# Fitting a minibinder to a cyanobacterial S4 domain protein

## The starting interface

The starting design, a 74-residue minibinder, lay along an exposed strand of its target, an RNA-binding S4 domain-containing protein from Synechococcales. Every structure and effect on binding described here came from computation, not experiment.

Target sequence: MAVRFELRPVAELALPAPRPQRDLHTVEASQRLDAVASAGFGLSRNRMATLIREGAVRINWKVVTSPSRELAVGERVQLEGRGELRVEGVSETKRGCWRIHLIRS

Starting binder: GYYLIAILEGDAVKALDGSKGNFTVTFTDKNGKTRTYKAVEVRWPKRDEFIFFFKLPESFEPSDLTKEPTFTIQ

Predicted complex (target, then binder):
């Protein structure tokens, strides 16, 4: 496994403070990855599905290519180049939709 | 203080598949004590490059790195 290491003084590395986490609340017809991630990342559902099928999306660091993969509380979704969503809460509405609390970072 | 940075690139990124998101680095300091730290930040600027940042304590000195660290994915 090719891993290389660097030691950098904090003063020389302008690593920003941890990115502000944003709470997002959405109501979706399903817990499908394409539905939830499109809402969380601010993309169209079709665009999100394309990115998923192309291998740009990981759930808990594992590549997932199925747009229909259902998300559960505690899972983290990583999108290449756009950061991470964490599923903080999921509850079913009386109308059979899903209220989903996401943390985007 | 210092960051220790691990860079995973190319085919090596496949080691992330099935990970539970636990990324650590381990090394033996100049006094023979084993030190283990969790990543405080992960960046992925492109599909085949992942960069892990480990913040070392203020007491850390570069001379504590006597050998190459071990990076572990779990």
């Amino acid at each position: 496994m090719a891993v290389r290491f660097e030691l950098r003084p904090v003063a020389e590395l302008a690593l920003p403070a941890p990115r502000p986490q944003r709470d997002l609340h959405t109501v979706e017809a399903s817990q499908r990855l394409d539905a939830v991630a499109s809402a969380g990342f601010g993309l169209s559902r079709n665009r999100m599905a394309t990115l998923i099928r192309e291998g740009a999306v990981r759930i808990n660091w594992k590549v997932v290519t199925s747009p229909s993969r259902e998300l559960a509380v505690g899972e983290r979704v990583q999108l290449e180049g756009r950061g991470e969503l964490r599923v903080e809460g999921v509850s079913e509405t009386k109308r059979g939709c899903w209220r989903i609390h996401l943390i985007r970072s | 203080g210092y960051y220790l940075i691990a860079i995973l690139e190319g085919d090596a990124v496949k080691a992330l598949d099935g990970s539970k998101g636990n990324f650590t680095v381990t090394f033996t300091d100049k006094n023979g004590k084993t030190r283990t730290y969790k990543a405080v930040e992960v960046r992925w600027p492109k599909r085949d490059e992942f960069i892990f940042f480990f913040k070392l304590p203020e007491s850390f000195e570069p001379s504590d790195l006597t050998k190459e660290p071990t990076f572990t994915i779990q």

The binder's first strand ran antiparallel to the target's, with Gly1, Tyr3, Ile5 and Ile7 making backbone hydrogen bonds to target Val10, Arg8, Glu6 and Arg4, respectively. Alongside, binder Phe71 and its neighbors covered target Phe5. At a second patch, binder Phe23, Trp44 and Phe50 gathered around target Trp61, and binder Arg47 formed a salt bridge with target Glu80.

Each step made substitutions in the best binder so far, the parent, and was judged against it.

## The first helix and the rim of the interface

The first step, Glu9Arg + Phe23Arg, left predicted binding about the same, and the starting design remained the parent. Binder Glu9 had formed a salt bridge with target Arg4, whereas arginine put like charges close together. Arg23 still lay against target Trp61, as the phenylalanine had. Arginine's flat, charged tip can suit an aromatic ring, which may explain that tolerance, but the contacts did not show why the charge reversal passed unpunished.

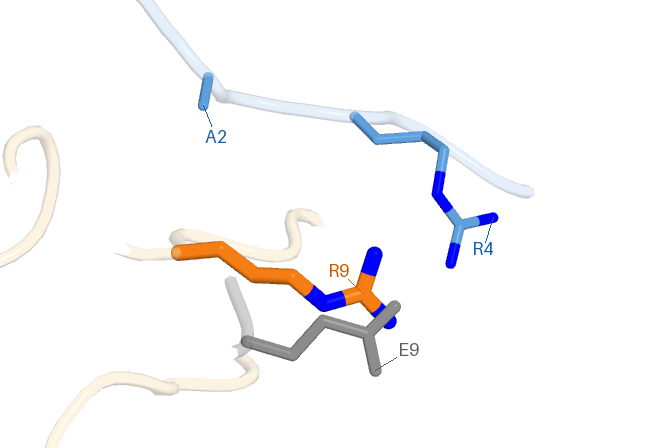
Glu9Arg near target Ala2 and Arg4, with the old side chain gray, the new one orange and target residues blue. Only one of the repeated predictions is pictured each time, with dashes for its possible hydrogen bonds; the text follows the consensus of the predictions, so the two can differ.

Ala15Lys + Ser63Glu strengthened predicted binding and became the parent. Binder Ala15 had only grazed target Met1, and neither new side chain held a steady contact with the target. Elsewhere, binder Val13 and Ser19 gained backbone hydrogen bonds to target Arg58 and Asn60, while binder Trp44 exchanged target Trp61 and Gly83 for Ala56. The benefit may have been indirect.

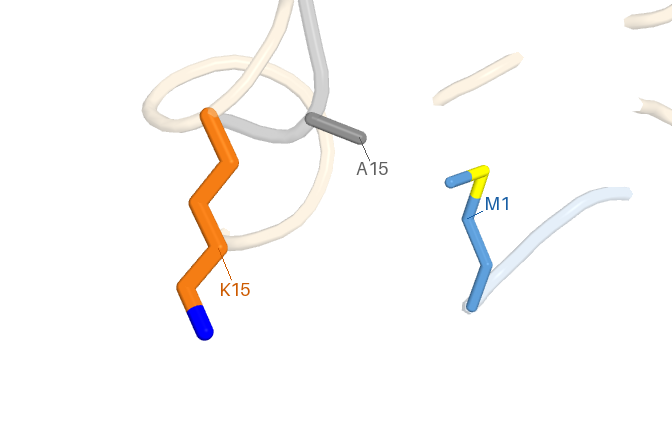
Ala15Lys beside target Met1.

Ala12Val + Val13Asp + Arg43Trp made no appreciable difference to predicted binding and was set aside. Val12 reached target Met1, and Asp13 formed a salt bridge with target Arg58 where valine had offered a backbone hydrogen bond. Trp43 removed a positive charge near target Arg19 and leaned on target Leu15. These plausible-looking changes brought no net gain, and the bond from binder Ser19 to target Asn60 was lost.

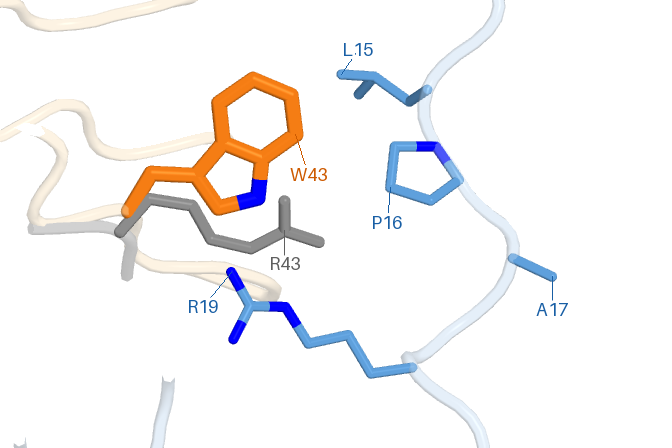
Arg43Trp with target Leu15, Pro16, Ala17 and Arg19.

With Gly1Gln + Asp17Glu, predicted binding was stronger, and both were kept. Gln1 preserved the backbone hydrogen bond to target Val10 and also rested against that residue, adding surface that glycine lacked. Glu17 touched target Lys62, as aspartate had. The new contact at the strand's end was a possible cause, though the substitutions were not separated and the backbone bonds gained in the second step disappeared.

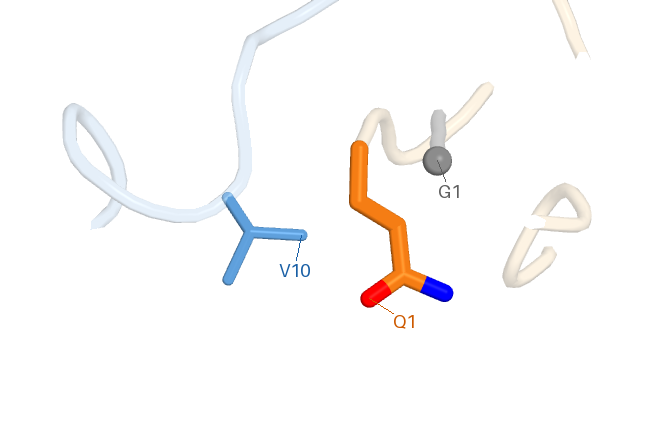
Gly1Gln beside target Val10.

Gly18Asn + Glu41Asp + Arg43Tyr gave stronger predicted binding and supplied the next parent. Binder position 18 remained marginal, brushing target Lys62 instead of Asn60. Glu41 had hardly reached target Arg19, but the shorter Asp41 hydrogen-bonded to its backbone and met target Pro18. Tyr43 gave up arginine's contact with target Pro16 to lie against target Arg19 and Gly81, hydrogen-bonding to the Gly81 backbone. Exposed backbone offers polar partners, so these bonds plausibly helped, though the credit belonged to the group.

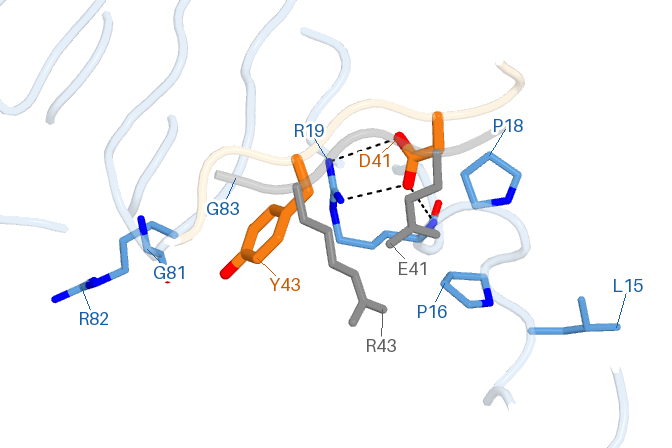
Arg43Tyr and Glu41Asp among target residues including Pro16, Pro18, Arg19 and Gly81.

## The paired strand around binder position 8

Predicted binding was far weaker after Leu4Met + Leu8Phe + Lys46Gln, which was discarded. In the parent, Leu4 had rested on target Phe5, Leu8 had skimmed target Ala2 and Val3, and Lys46 had just reached target Glu80. The variant could not be placed reliably on the target, leaving no new contacts to interpret. Altering two side chains of the pairing strand may have disturbed its fit.

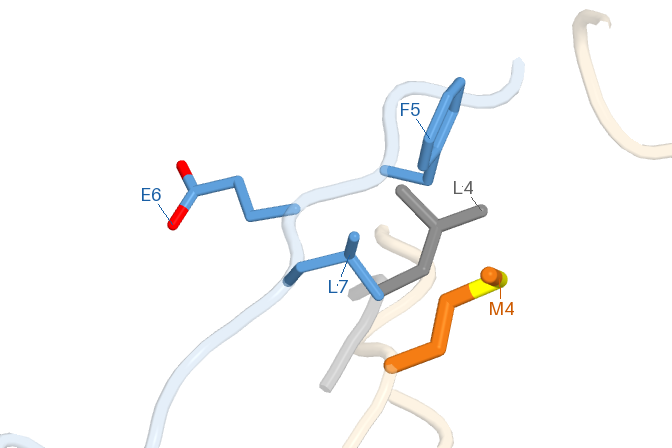
Leu4Met with target Phe5, Glu6 and Leu7.

Leu8Val alone weakened predicted binding, so leucine stayed. Valine actually made fuller contact with target Val3, and binder Glu17 gained a salt bridge with target Arg58. The contacts therefore did not explain the loss. Leucine's particular shape may have mattered for seating the strand within the binder itself.

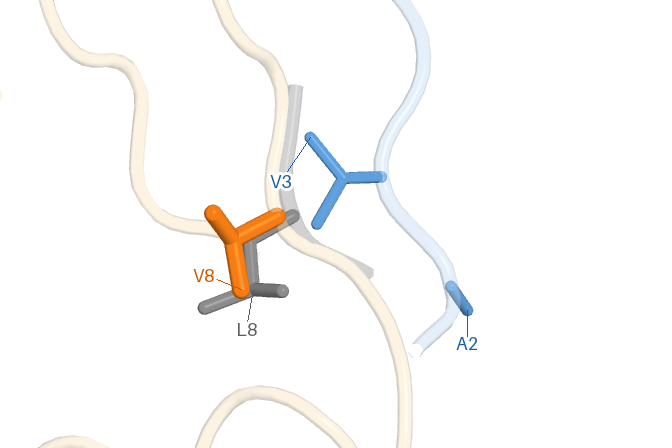
Leu8Val beside target Ala2 and Val3.

Leu8Trp + Asp41Ala was far weaker in predicted binding and was dropped. Trp8 also reached target Val3, but nearby binder Glu9 lost its salt bridge to target Arg4, and binder Ala12 left target Ala2. Ala41 still touched target Pro18, yet its methyl group could not replace aspartate's hydrogen bond to the Arg19 backbone. The bond from binder Tyr43 to target Gly81 vanished too. Both regions had loosened, so either substitution could have been responsible.

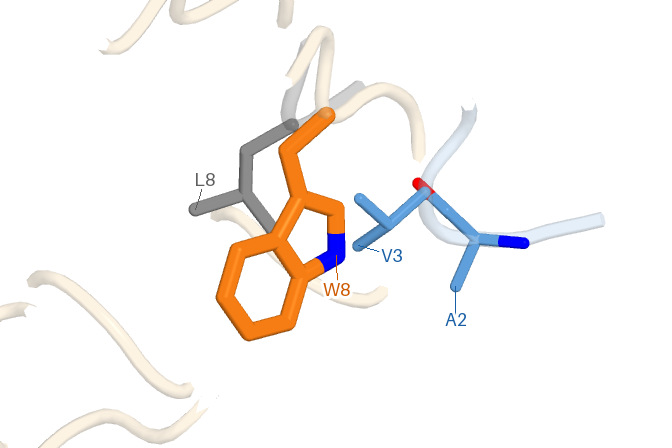
Leu8Trp beside target Ala2 and Val3.

## The binder's N-terminus and the Trp44 loop

Gln1Arg left predicted binding essentially unchanged, and glutamine was retained. Arginine kept both the backbone hydrogen bond and the contact with target Val10, while binder Ile73 picked up target Met1. Both side chains have a nonpolar stem, which suggested that the stem mattered more than the charge at its tip.

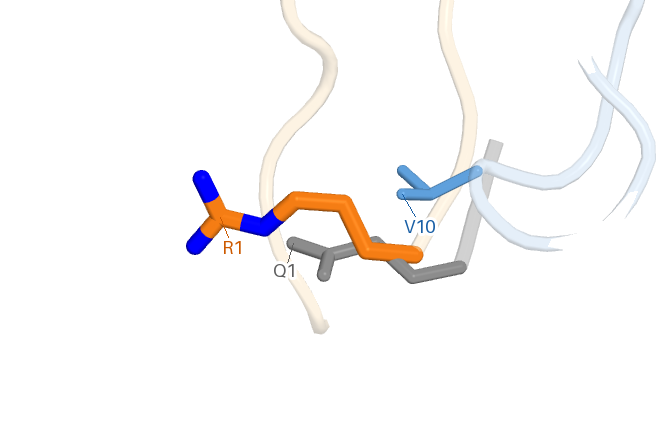
Gln1Arg beside target Val10.

The single substitution Tyr3Phe produced stronger predicted binding and was carried forward. Both rings lay against target Val10 and Leu13, and the backbone hydrogen bond to target Arg8 persisted. The contacts gave no explanation, but the chemistry suggested one: a hydroxyl among nonpolar side chains can lose access to water without finding a replacement partner, a cost phenylalanine avoids.

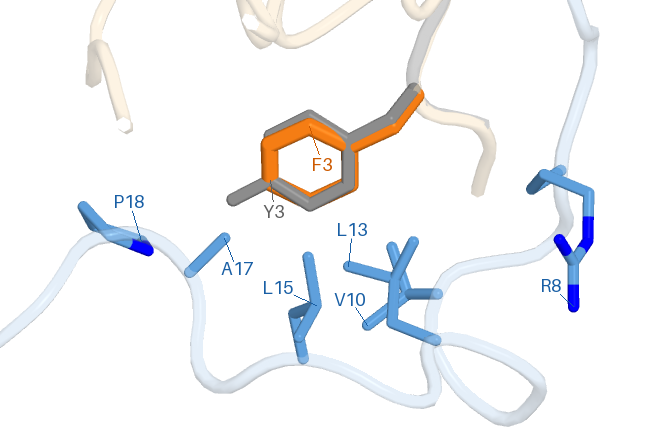
Tyr3Phe among target Arg8, Val10, Leu13, Leu15, Ala17 and Pro18.

Phe3Thr + Trp44Tyr + Phe53Tyr made predicted binding much weaker, and the parent stood. The small Thr3 kept its backbone bond and touched target Leu13 but lost Val10. Trp44 had spanned target Ala56 to Arg58 and Gln78 to Glu80; tyrosine hydrogen-bonded to Arg58 but no longer covered Ala56 or Val57. Tyr53 met target Leu15 instead of Ala17, and binder Asp41 lost its hold on target Pro18 and Arg19. Reduced nonpolar coverage probably outweighed the new hydrogen bonds.

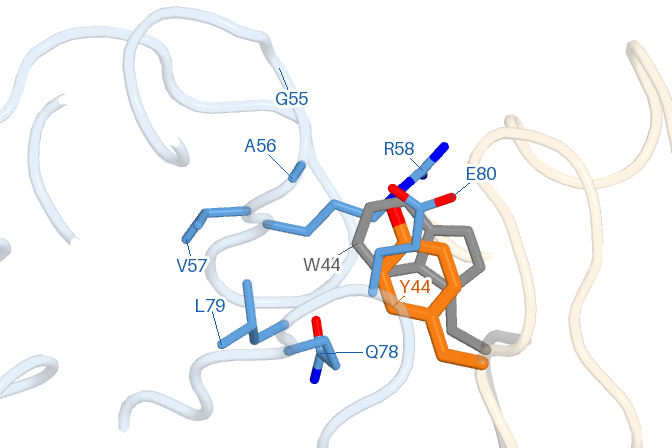
Trp44Tyr with target Gly55 to Arg58 and Gln78 to Glu80.

## The helix and nearby loops

Glu9Gln + Ala12Pro + Glu68Arg also led to far weaker predicted binding and was rejected. Gln9 lost the salt bridge to target Arg4 and a backbone hydrogen bond to target Ala2. Pro12 touched target Ala2 rather than Met1, and Arg68 stayed on target Phe5 while bonding to the Val3 backbone. Because losing the salt bridge had been tolerated in the first step, it seemed an incomplete explanation. Proline, which lacks a backbone NH, may have distorted the helix; binder Tyr43 and Arg47 also lost hydrogen bonds farther away.

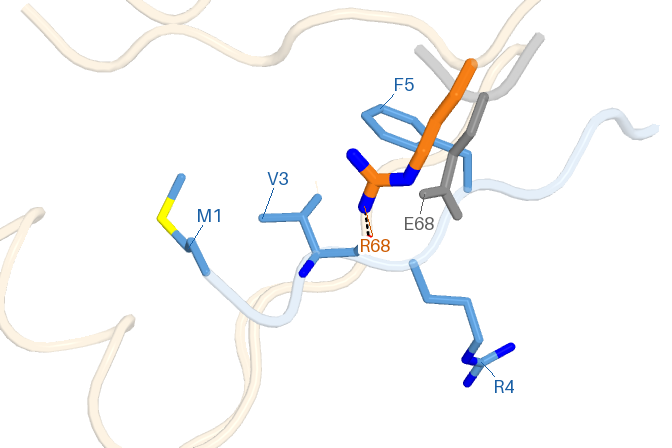
Glu68Arg with target Met1, Val3, Arg4 and Phe5.

Predicted binding grew stronger with Lys20Asn, giving a new parent. Neither residue made steady contact with the target, so no direct interaction accounted for the gain. Asparagine adopts turn conformations readily and may have suited this binder loop.

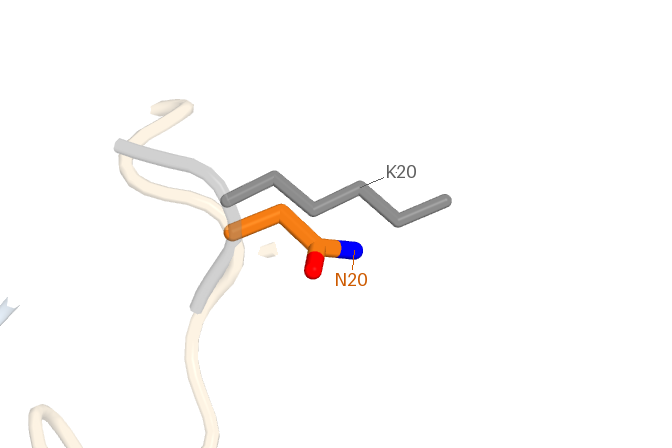
Lys20Asn, with no target residue near enough to be drawn.

## Side chains along the paired strand

Tyr2Gln + Ile7Thr weakened predicted binding and was not kept. Binder Tyr2 had covered target Leu7 and Pro9, but glutamine reached only Leu7. Thr7 retained its backbone bond and contact with target Arg4 while losing Glu6. The strand remained paired, so the cost probably came from smaller, more polar side chains covering less of the target.

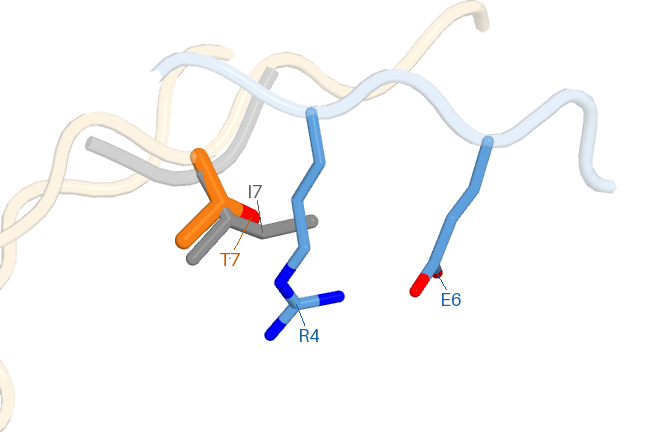
Ile7Thr beside target Arg4 and Glu6.

After Ile7Val + Phe53Ile, predicted binding held about level, and the parent was unchanged. Val7 lost target Glu6 just as threonine had, and Ile53 only grazed target Ala17, where phenylalanine had rested. Binder Tyr43 moved its hydrogen bond from target Gly81 to Pro16. The Glu6 contact thus looked dispensable, pointing to Tyr2Gln or threonine's polarity as the likelier problem in the previous step.

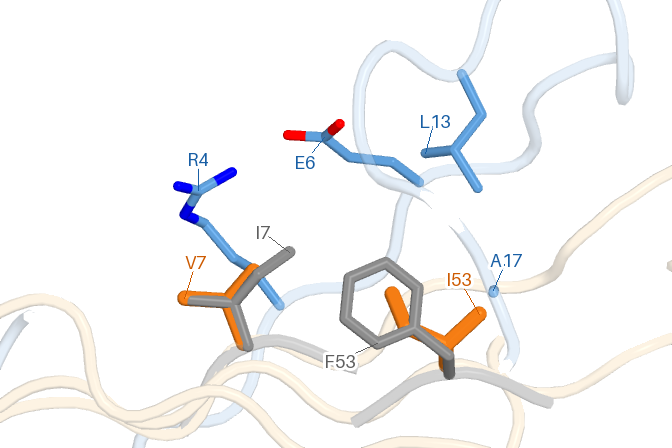
Ile7Val and Phe53Ile with target Arg4, Glu6, Leu13 and Ala17.

Tyr2Asp + Lys46Val resulted in much weaker predicted binding and was discarded. Asp2 made only glancing contact with target Leu7, Arg8 and Pro9, and a short, charged side chain is a poor cover for leucine and proline. Position 46 stayed at the fringe of target Glu80, while binder Val42 lost target Trp61. Losing the tyrosine ring was a reasonable suspect, although removing lysine near an acidic residue could have contributed.

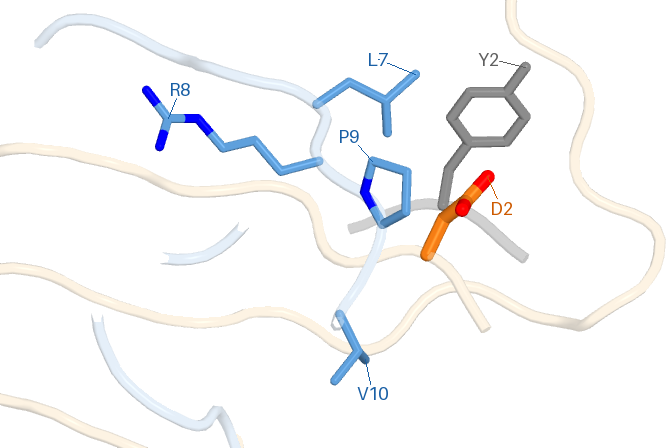
Tyr2Asp with target Leu7, Arg8, Pro9 and Val10.

Tyr2Leu + Leu8Trp + Ala12Met left predicted binding far weaker, and the parent was retained. Leu2 kept contact with target Leu7 and Pro9, but Trp8 met target Val3 instead of Met1, and Met12 lost alanine's contact with target Ala2. The binder shifted, its Phe3 leaving target Leu13 and Ala17 and its Lys15 leaving target Met1. Added bulk near the target's N-terminus may have displaced it, consistent with the earlier large residues at position 8.

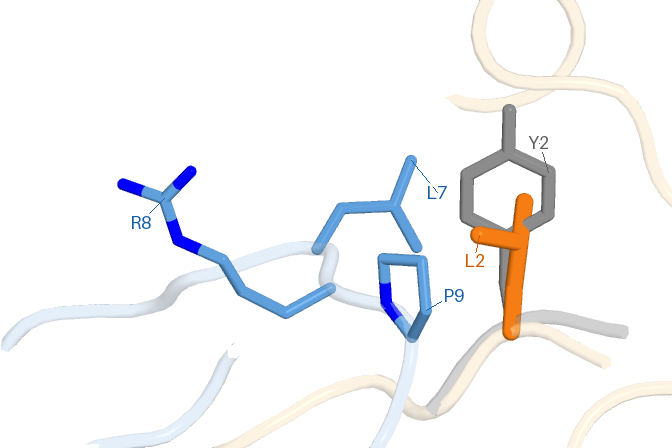
Tyr2Leu with target Leu7, Arg8 and Pro9, the old binder overlaid on the new pose.

## The whole interface

The best design was the parent established by Lys20Asn. It carried Gly1Gln + Tyr3Phe + Ala15Lys + Asp17Glu + Gly18Asn + Lys20Asn + Glu41Asp + Arg43Tyr + Ser63Glu. Its interface was modelled with confidence, and its predicted binding was far stronger than that of the starting design.

Final binder: QYFLIAILEGDAVKKLENSNGNFTVTFTDKNGKTRTYKAVDVYWPKRDEFIFFFKLPESFEPEDLTKEPTFTIQ

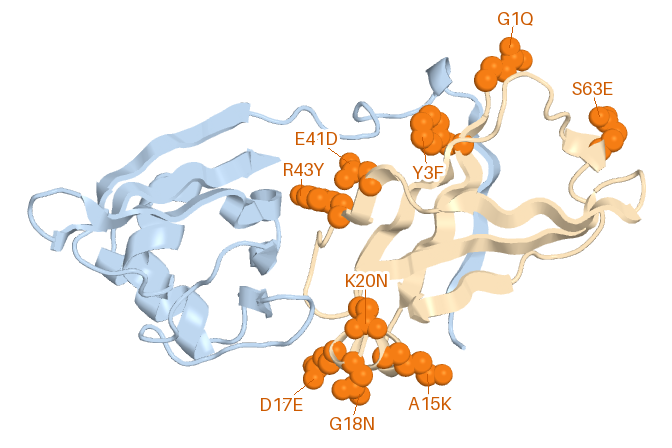
The final complex, with the target pale blue, the binder pale orange and side chains that differ from the start shown as orange spheres.

The predictions favored a binder strand paired through positions 1, 3, 5, 7 and 9 with the target's backbone from Val10 to Ala2. Along it, they favored glutamine or arginine at 1, tyrosine at 2 over target Leu7 and Pro9, phenylalanine at 3 against target Val10 and Leu13, a branched nonpolar residue at 7, and leucine at 8. Binder Leu4 and Phe71 covered target Phe5, with Glu9 facing target Arg4.

At the second patch, the favored design placed Trp44 across target Ala56 to Arg58 and Gln78 to Glu80, Arg47 beside target Glu80, and Phe23 and Phe50 on target Trp61. Binder Asp41 and Tyr43 supplied hydrogen bonds to the backbone of target Arg19 and Gly81. Away from the target, asparagine was preferred to lysine at binder position 20.

The predictions argued against valine at binder position 8. More tentatively, since these changes came in combinations, they disfavored aromatic bulk at 8, polar replacements for the rings at 2 and 3, proline or methionine at 12, alanine at 41 and a smaller ring at 44.